# Fitting a minibinder to Pseudomonas chorismate mutase

A lysine stands out on one helix of Pseudomonas chorismate mutase, its long, charged side chain rising among valine, serine, isoleucine and alanines. This surface, together with a stretch near the enzyme's C-terminus, is the site for a 63-residue helical minibinder. All structures and outcomes here are computed predictions, and none is measured in an experiment.

Target sequence: MSGDELGLLRNEIDSLDEEIIRILALRFVATSKVGAIKAAQSLDAVDPSREAAQAQRYAVLAAQYGVGTELVQKVFRAVIDEAVENHKAIRNSTPL

Starting binder: SKESELDRLFDELLEKAKTSSEEEFRRFYEEAVRNNPQHAKALKAFFMFLMNQRKKGIFKNFQ

Folding the sequences together gives this model.
């Protein structure tokens, strides 16, 4: 019985992990579309005022959902760094 | 909606990048630009990004 209970919880974790990855992929598609539009308009890859607003919003959402604020900031730091690298790559591949 | 025309083209390019050979993907891109010259710069930028993602193996097909 305890093995079945642990197995059910692990299945739930696996399902949540799948949802996180699926949503992350959707987010990268959206930010890459933004990157392509910015490259076509010769806009900078980094937008500091947007990034500051995002960090503030993530702190609010972390508090709202009861997730550690430092953890959420770490996660989105990695995600945003990758998105910015994608924007830079788009810009370097399309010298406009 | 009309404001989503470019977004729709991006989604079509993404789907081709995920499902087609490089030759089919490139031909689809060229036709998209030919038919939508007003979006040529944005389509080129997204196509080049998607080509780079393919070279990195992000869209690997499994058997």
């Amino acid at each position: 019985m305890s093995g079945d209970e642990l197995g059910l919880l692990r299945n739930e974790i696996d399902s949540l992990d799948e949802e996180i990855i699926r949503i992350l992929a959707l987010r990268f598609v959206a930010t890459s579309k933004v990157g392509a539009i910015k490259a076509a308009q010769s806009l900078d890859a980094v937008d500091p005022s947007r990034e500051a607003a995002q960090a503030q919003r993530y702190a609010v959402l972390a508090a709202q959902y009861g997730v550690g604020t430092e953890l959420v900031q770490k996660v989105f730091r990695a995600v945003i760094d990758e998105a910015v690298e994608n924007h830079k790559a788009i810009r370097n591949s399309t010298p406009l | 909606s009309k404001e989503s025309e470019l977004d729709r083209l991006f989604d079509e390019l993404l789907e081709k990048a995920k499902t087609s050979s490089e030759e089919e993907f490139r031909r689809f891109y060229e036709e998209a630009v030919r038919n939508n010259p007003q979006h040529a710069k944005a389509l080129k930028a997204f196509f080049m990004f998607l080509m780079n993602q393919r070279k990195k193996g992000i869209f690997k097909n499994f058997q």

The lysine is target K33, and at the start it forms salt bridges with D7 and D11 on the binder's first helix. From the same helix, L6, F10 and L14 together cover target V29, K33, A36 and I37. The binder's third helix adds K41, A45, F46, M48 and F49, spanning the two parts of the site.

## 1. What does A42W/M48L/F49Q do to the starting design?

It is predicted to weaken binding greatly, so the start remains the current lead. On the starting third helix, A42 only grazes target A36 and A40, M48 rests on target S93 and T94, and F49 covers target S32, N86 and I90. The variant cannot be placed reliably on the target. Crowding at position 42 and loss of the ring at 49 are both plausible causes.

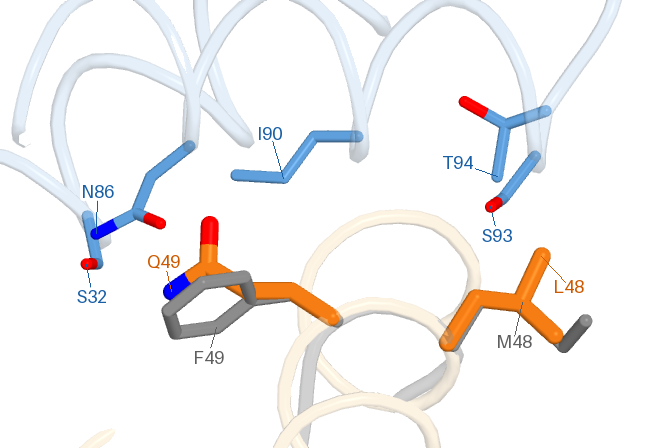
F49Q and M48L laid onto the earlier pose, with old side chains gray, new ones orange, and target S32, N86, I90, S93 and T94 blue. In every panel, a dashed line is a polar contact in that particular model; the text goes by what most predictions agree on, which may be fewer bonds.

## 2. How does A45Y/M48K/F49W fare?

The modelled interface improves, and this variant becomes the current lead. Where binder A45 touched target A36 and T94, tyrosine spans A36, A39, A40 and I90. Binder W49 lies against target V29, S32 and I90 and hydrogen bonds to S32, something a phenylalanine ring cannot do. Binder K48 keeps target S93 and, like its neighbour F47, reaches target L96. Broad rings probably suit a surface of such short side chains, though the three changes share the credit.

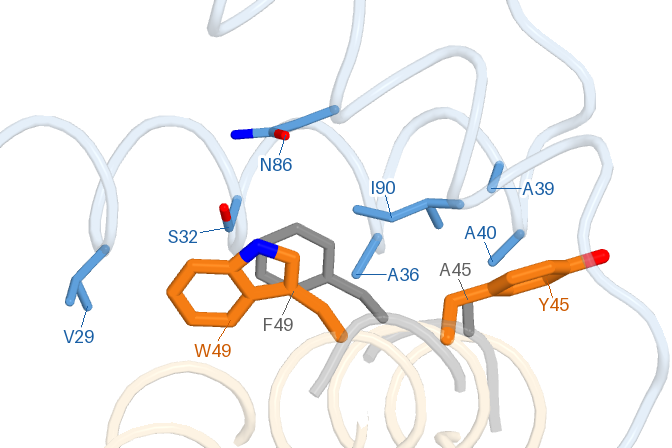
A45Y and F49W beside target V29, S32, A36, A39, A40, N86 and I90.

## 3. What follows from F10E/L14F/Y45S?

This variant is far inferior by the score and has no dependable bound position. In the current lead, binder F10 covers target K33, A36 and I37, while binder L14 meets target V29. Glutamate puts charge on a largely nonpolar patch, and serine is too short to replace Y45, so lost hydrophobic coverage is a likely explanation.

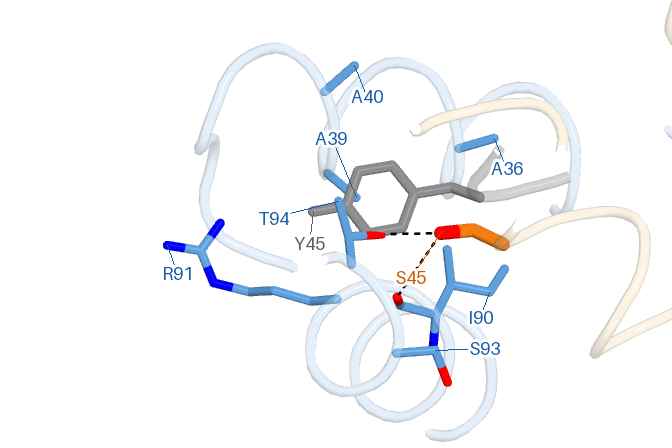
Y45S with target A36, A39, A40 and I90 among the residues drawn.

## 4. Where does A42D/K48M/W49M take the design?

Predicted binding weakens sharply, and again no trustworthy complex emerges. Methionine at binder position 49 lacks both tryptophan's flat face and the NH group available to target S32. Aspartate at 42 would bring charge close to target A36 and A40. Either may hurt, and their effects cannot be separated from the return to methionine at 48.

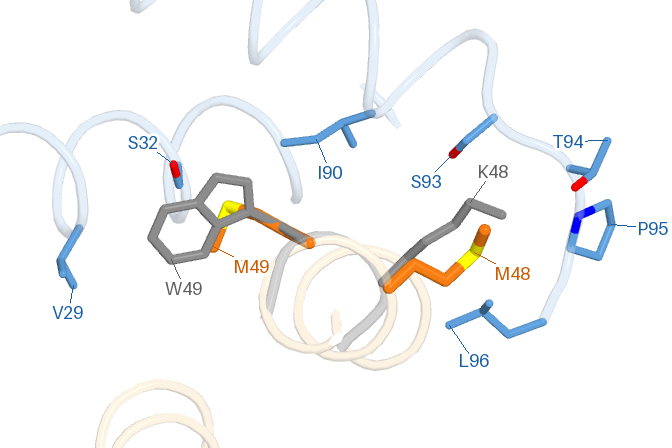
W49M and K48M laid onto the earlier pose, near target V29, S32, I90 and S93 through L96.

## 5. What is the effect of M51L?

The modelled interface is about as good as before, and the current lead stands. Binder M51, on the third helix, touches target L96, whereas leucine finds no steady partner. Binder F47 and K48 also lose L96, suggesting that these contacts with the target's last residue contribute little here.

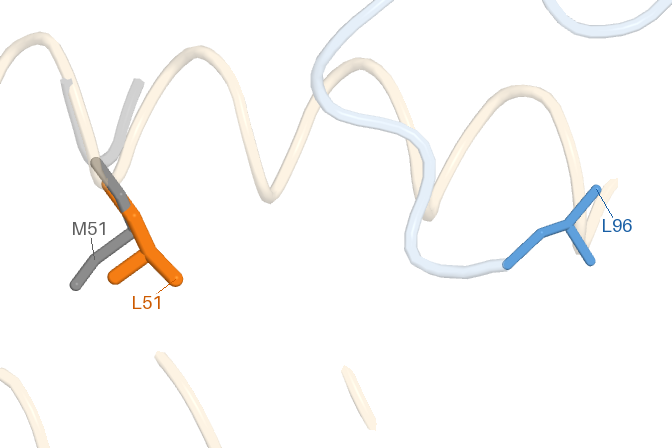
M51L beside target L96.

## 6. Does removing a charge with D7N matter?

Predicted binding hardly moves, so D7 stays. Its salt bridge to target K33 becomes a hydrogen bond from asparagine. A neutral polar partner seems sufficient, perhaps because binder D11 still offers the lysine a negative charge.

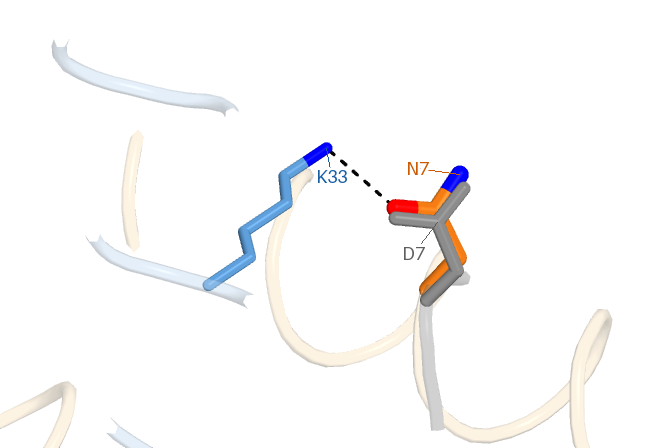
D7N beside target K33.

## 7. How does D11E/L14Y/Y45A compare?

It is inferior by the score and is set aside. On the binder's first helix, E11 preserves the salt bridge to target K33 and also leans against it, while Y14 still meets target V29. Alanine at binder position 45 keeps only target A36, giving up A39, A40 and I90. That shrinking footprint is the likeliest cause, though it is not tested alone.

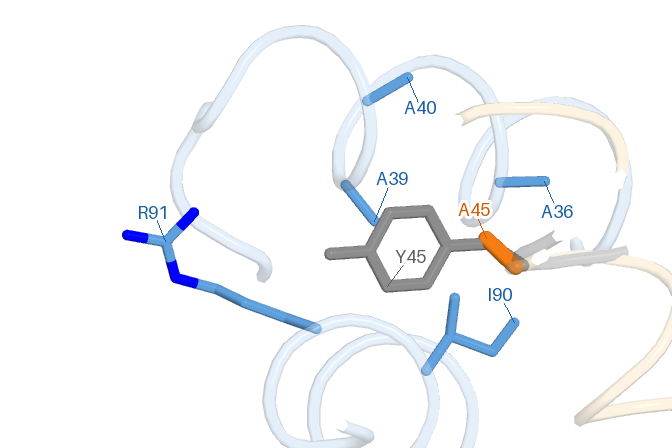
Y45A with target A36, A39, A40, I90 and R91.

## 8. What happens with L6P/L14M/F47L?

The modelled interface deteriorates severely, leaving no reliable arrangement to inspect. In the current lead, binder L6, L14 and F47 touch target I37, V29 and L96, respectively. Proline lacks the backbone NH used in helical hydrogen bonding, so it may disturb the first helix, although the other changes could contribute.

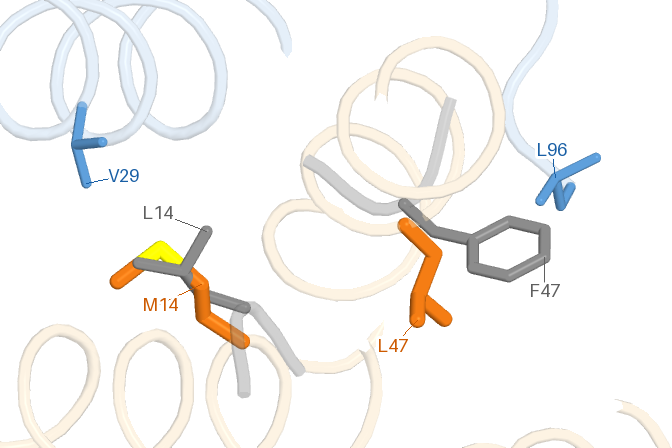
L14M and F47L with target V29 and L96.

## 9. What should we expect of L6F/F10D/K48H?

The combination is predicted to weaken binding. Binder F6 retains target I37 and adds K33, but D10 holds only K33, losing A36 and I37. Binder H48 shifts from target S93 and L96 to T94 and P95. Nearby, binder K44 and Y45 gain contacts around target T94, while F47 loses target L96. The gains may be too small to offset replacing a nonpolar ring with a short acid at position 10.

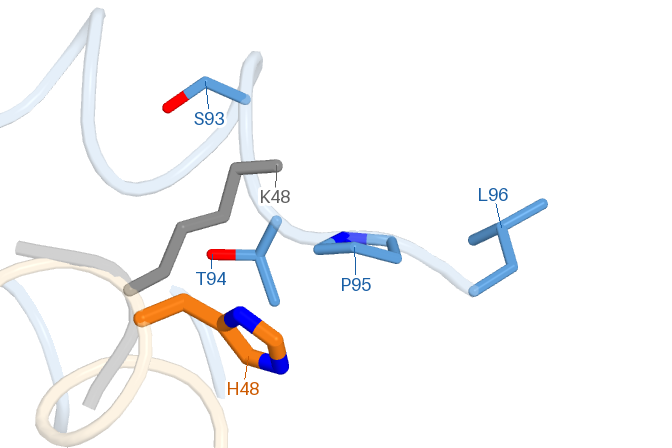
K48H with target S93, T94, P95 and L96.

## 10. What does F62K do near the binder's end?

The variant is superior by the score and becomes the current lead. Position 62 lies in a loop, where neither phenylalanine nor lysine makes lasting contact with the target. Lysine generally suits an exposed position, but the contacts do not explain this gain.

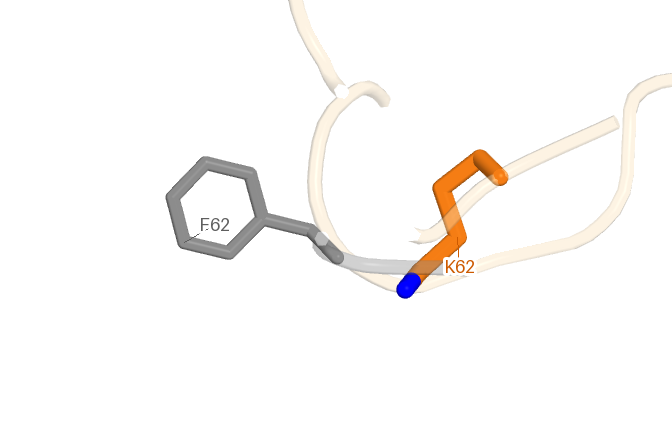
F62K with the old binder laid onto the new pose and no target residue close enough to draw.

## 11. What does Y45V do on its own?

The modelled interface deteriorates, so tyrosine is retained. Valine keeps target A36 and A39 and picks up L96, but loses A40 and I90. Binder W49 also loses a contact with target N86, while binder K44 gains target T94 and a hydrogen bond to the P95 backbone. This single change shows that tyrosine matters, probably because its long ring bridges both parts of the site.

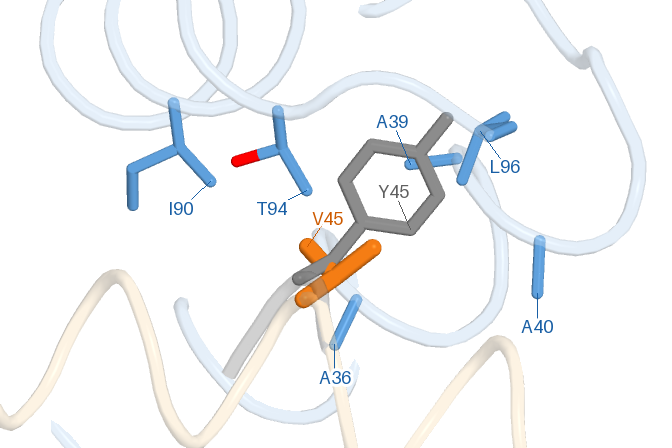
Y45V with target A36, A39, A40, I90, T94 and L96.

## 12. How does the design respond to N36H?

Predicted binding is essentially unchanged, and the change is not kept. Neither asparagine nor histidine at this binder loop position engages the target steadily, which fits the neutral result.

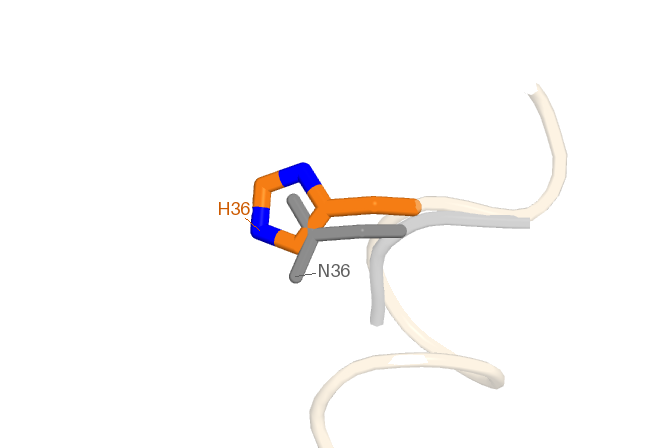
N36H, with no target residue near enough to show.

## 13. What comes of N52M?

It is predicted to strengthen binding and joins the current lead. Asparagine at this third-helix position has no steady target partner, but methionine reaches target A89 and L96. Binder K48 also gains hydrogen bonds to the backbone of target I90 and N92. The flexible, nonpolar side chain appears to extend the interface and may help settle the target's tail beside the lysine.

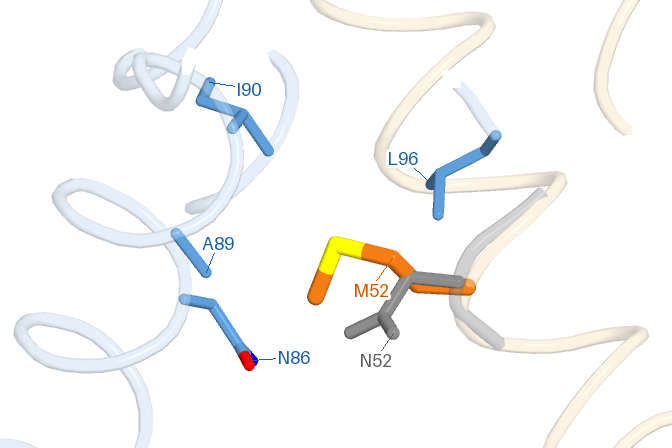
N52M with target N86, A89, I90 and L96.

## 14. What difference does S21P make?

The variant is about level by the score, so the current lead is unchanged. Neither residue in this binder loop holds on to the target, and a contact gained between binder F47 and target L96 brings no clear benefit. Loops often accommodate proline more easily than helices do.

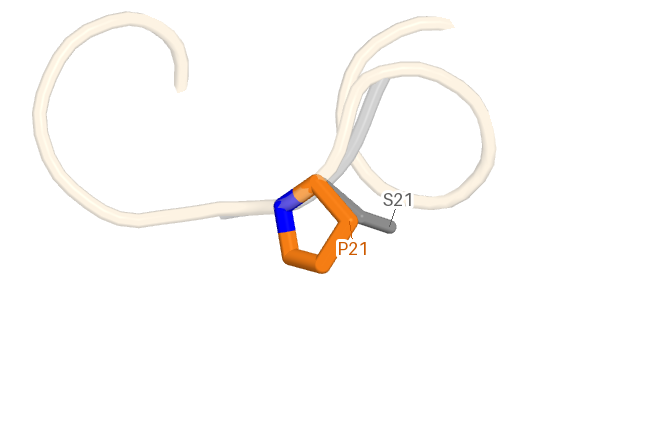
S21P, with no target residue within drawing range.

## 15. How does F46N turn out?

Predicted binding becomes much weaker. Binder F46, on the third helix, lies across target S32, K33 and A36, whereas asparagine merely brushes S32 and A36. The hydrogen bonds from binder K48 and W49 disappear too. New contacts from binder F10 to target A36, and from M52 and K56 to target N86, do not compensate. The ring probably both covers the target helix and positions its own neighbours.

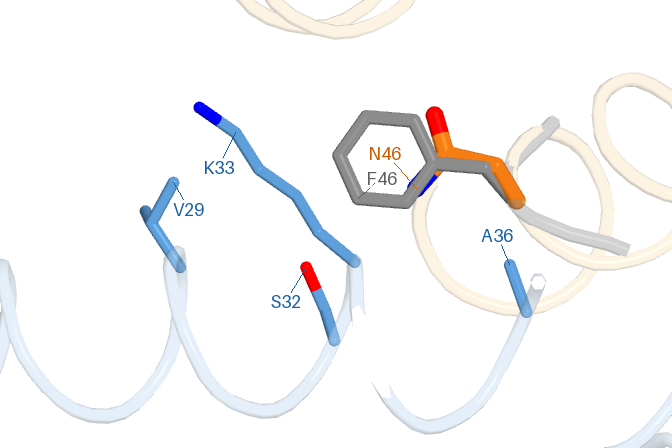
F46N with target V29, S32, K33 and A36.

## 16. What results from F10Q/L14K/W49Q?

The variant is far inferior by the score, and its placement is uncertain. In the current lead, binder F10 meets target K33 and I37, L14 meets V29, and W49 now touches F28, V29, S32, N86 and I90. Making all three polar presumably strips nonpolar surface from both contacting helices at once.

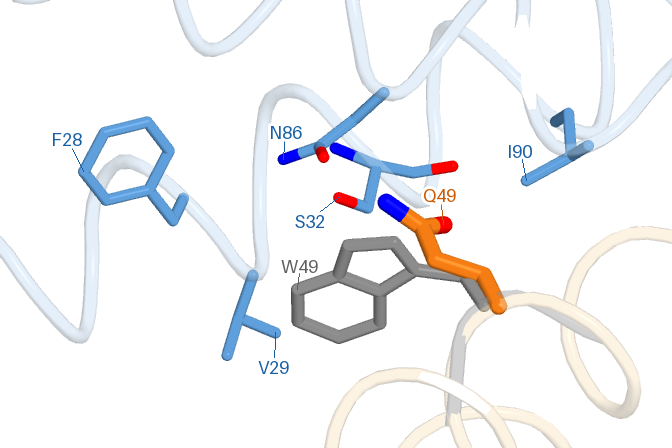
W49Q laid onto the earlier pose, with target F28, V29, S32, N86 and I90.

## 17. What does a larger side chain do in A42L?

The modelled interface deteriorates greatly. Binder A42 only skims target A36 and A40, while leucine presses against I37 and A40. However, binder L6 and F10 both lose target I37, and F46 loses target A36, although F47 gains target L96. Leucine seems to act as a wedge. A need for a small residue would also fit the earlier variants containing A42W and A42D.

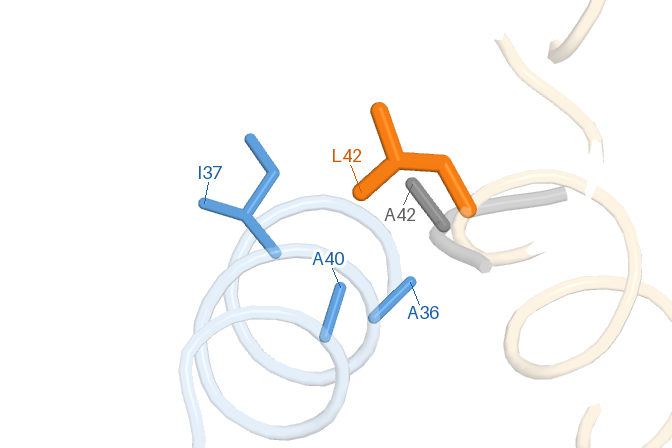
A42L with target A36, I37 and A40.

## 18. How does L14F/K41E/Y45R perform?

It is predicted to weaken binding substantially and is not adopted. Binder F14 and E41 maintain the contacts with target V29 and A40, respectively. Binder R45 keeps target A36 and A39, but trades packing against A40 and I90 for hydrogen bonds to the I90 and R91 backbone. Binder K48 loses both backbone hydrogen bonds while gaining target S93, and W49 loses target F28. Arginine may compete with K48, though the blame cannot be assigned to one change.

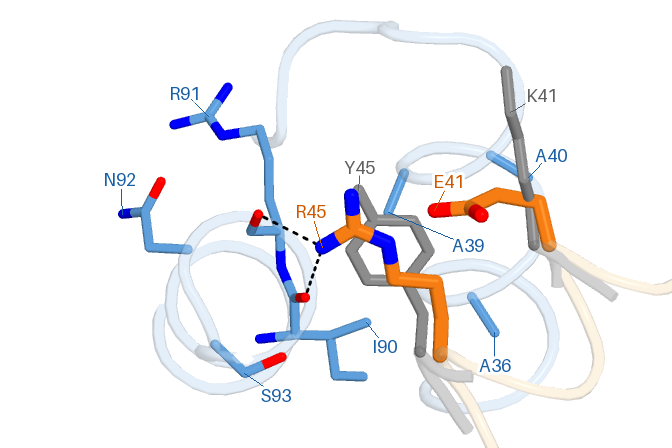
Y45R and K41E with target A36, A39, A40 and I90 through S93.

## What does this target want from a binder?

The best design carries A45Y/M48K/F49W/N52M/F62K. It is far superior to the start by the score, and its interface is predicted with confidence.

Final binder: SKESELDRLFDELLEKAKTSSEEEFRRFYEEAVRNNPQHAKALKYFFKWLMMQRKKGIFKNKQ

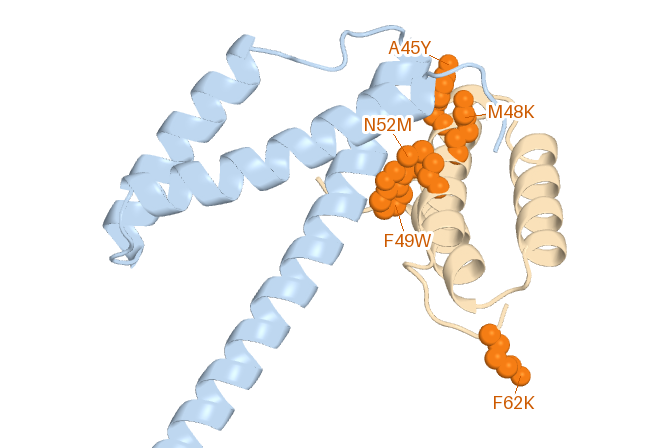
The whole final complex, with the target pale blue, the binder pale orange, and side chains that differ from the start as orange spheres.

The predictions favor an aromatic core on the binder's third helix. F46 covers target S32, K33 and A36, and Y45 links the target's alanine patch to I90; single changes support both. W49 spans both target helices and hydrogen bonds to target S32, though its evidence comes from combined changes. The same caution applies to nonpolar L6, F10 and L14, which cover target I37 and V29.

Around that core, the predictions favor methionine at binder position 52 against target A89 and L96, with K48 bonding to the target backbone. Binder D7 and D11 partner target K33, and asparagine serves about equally at 7. Lysine is preferred to phenylalanine at 62, for reasons the contacts leave open.

The models argue against bulk at binder position 42 and against shrinking the rings at 45 or 46. Less directly, they disfavor polar replacements at 10 or 49 and proline in the first helix. An added contact appears worthwhile only when the central packing stays intact.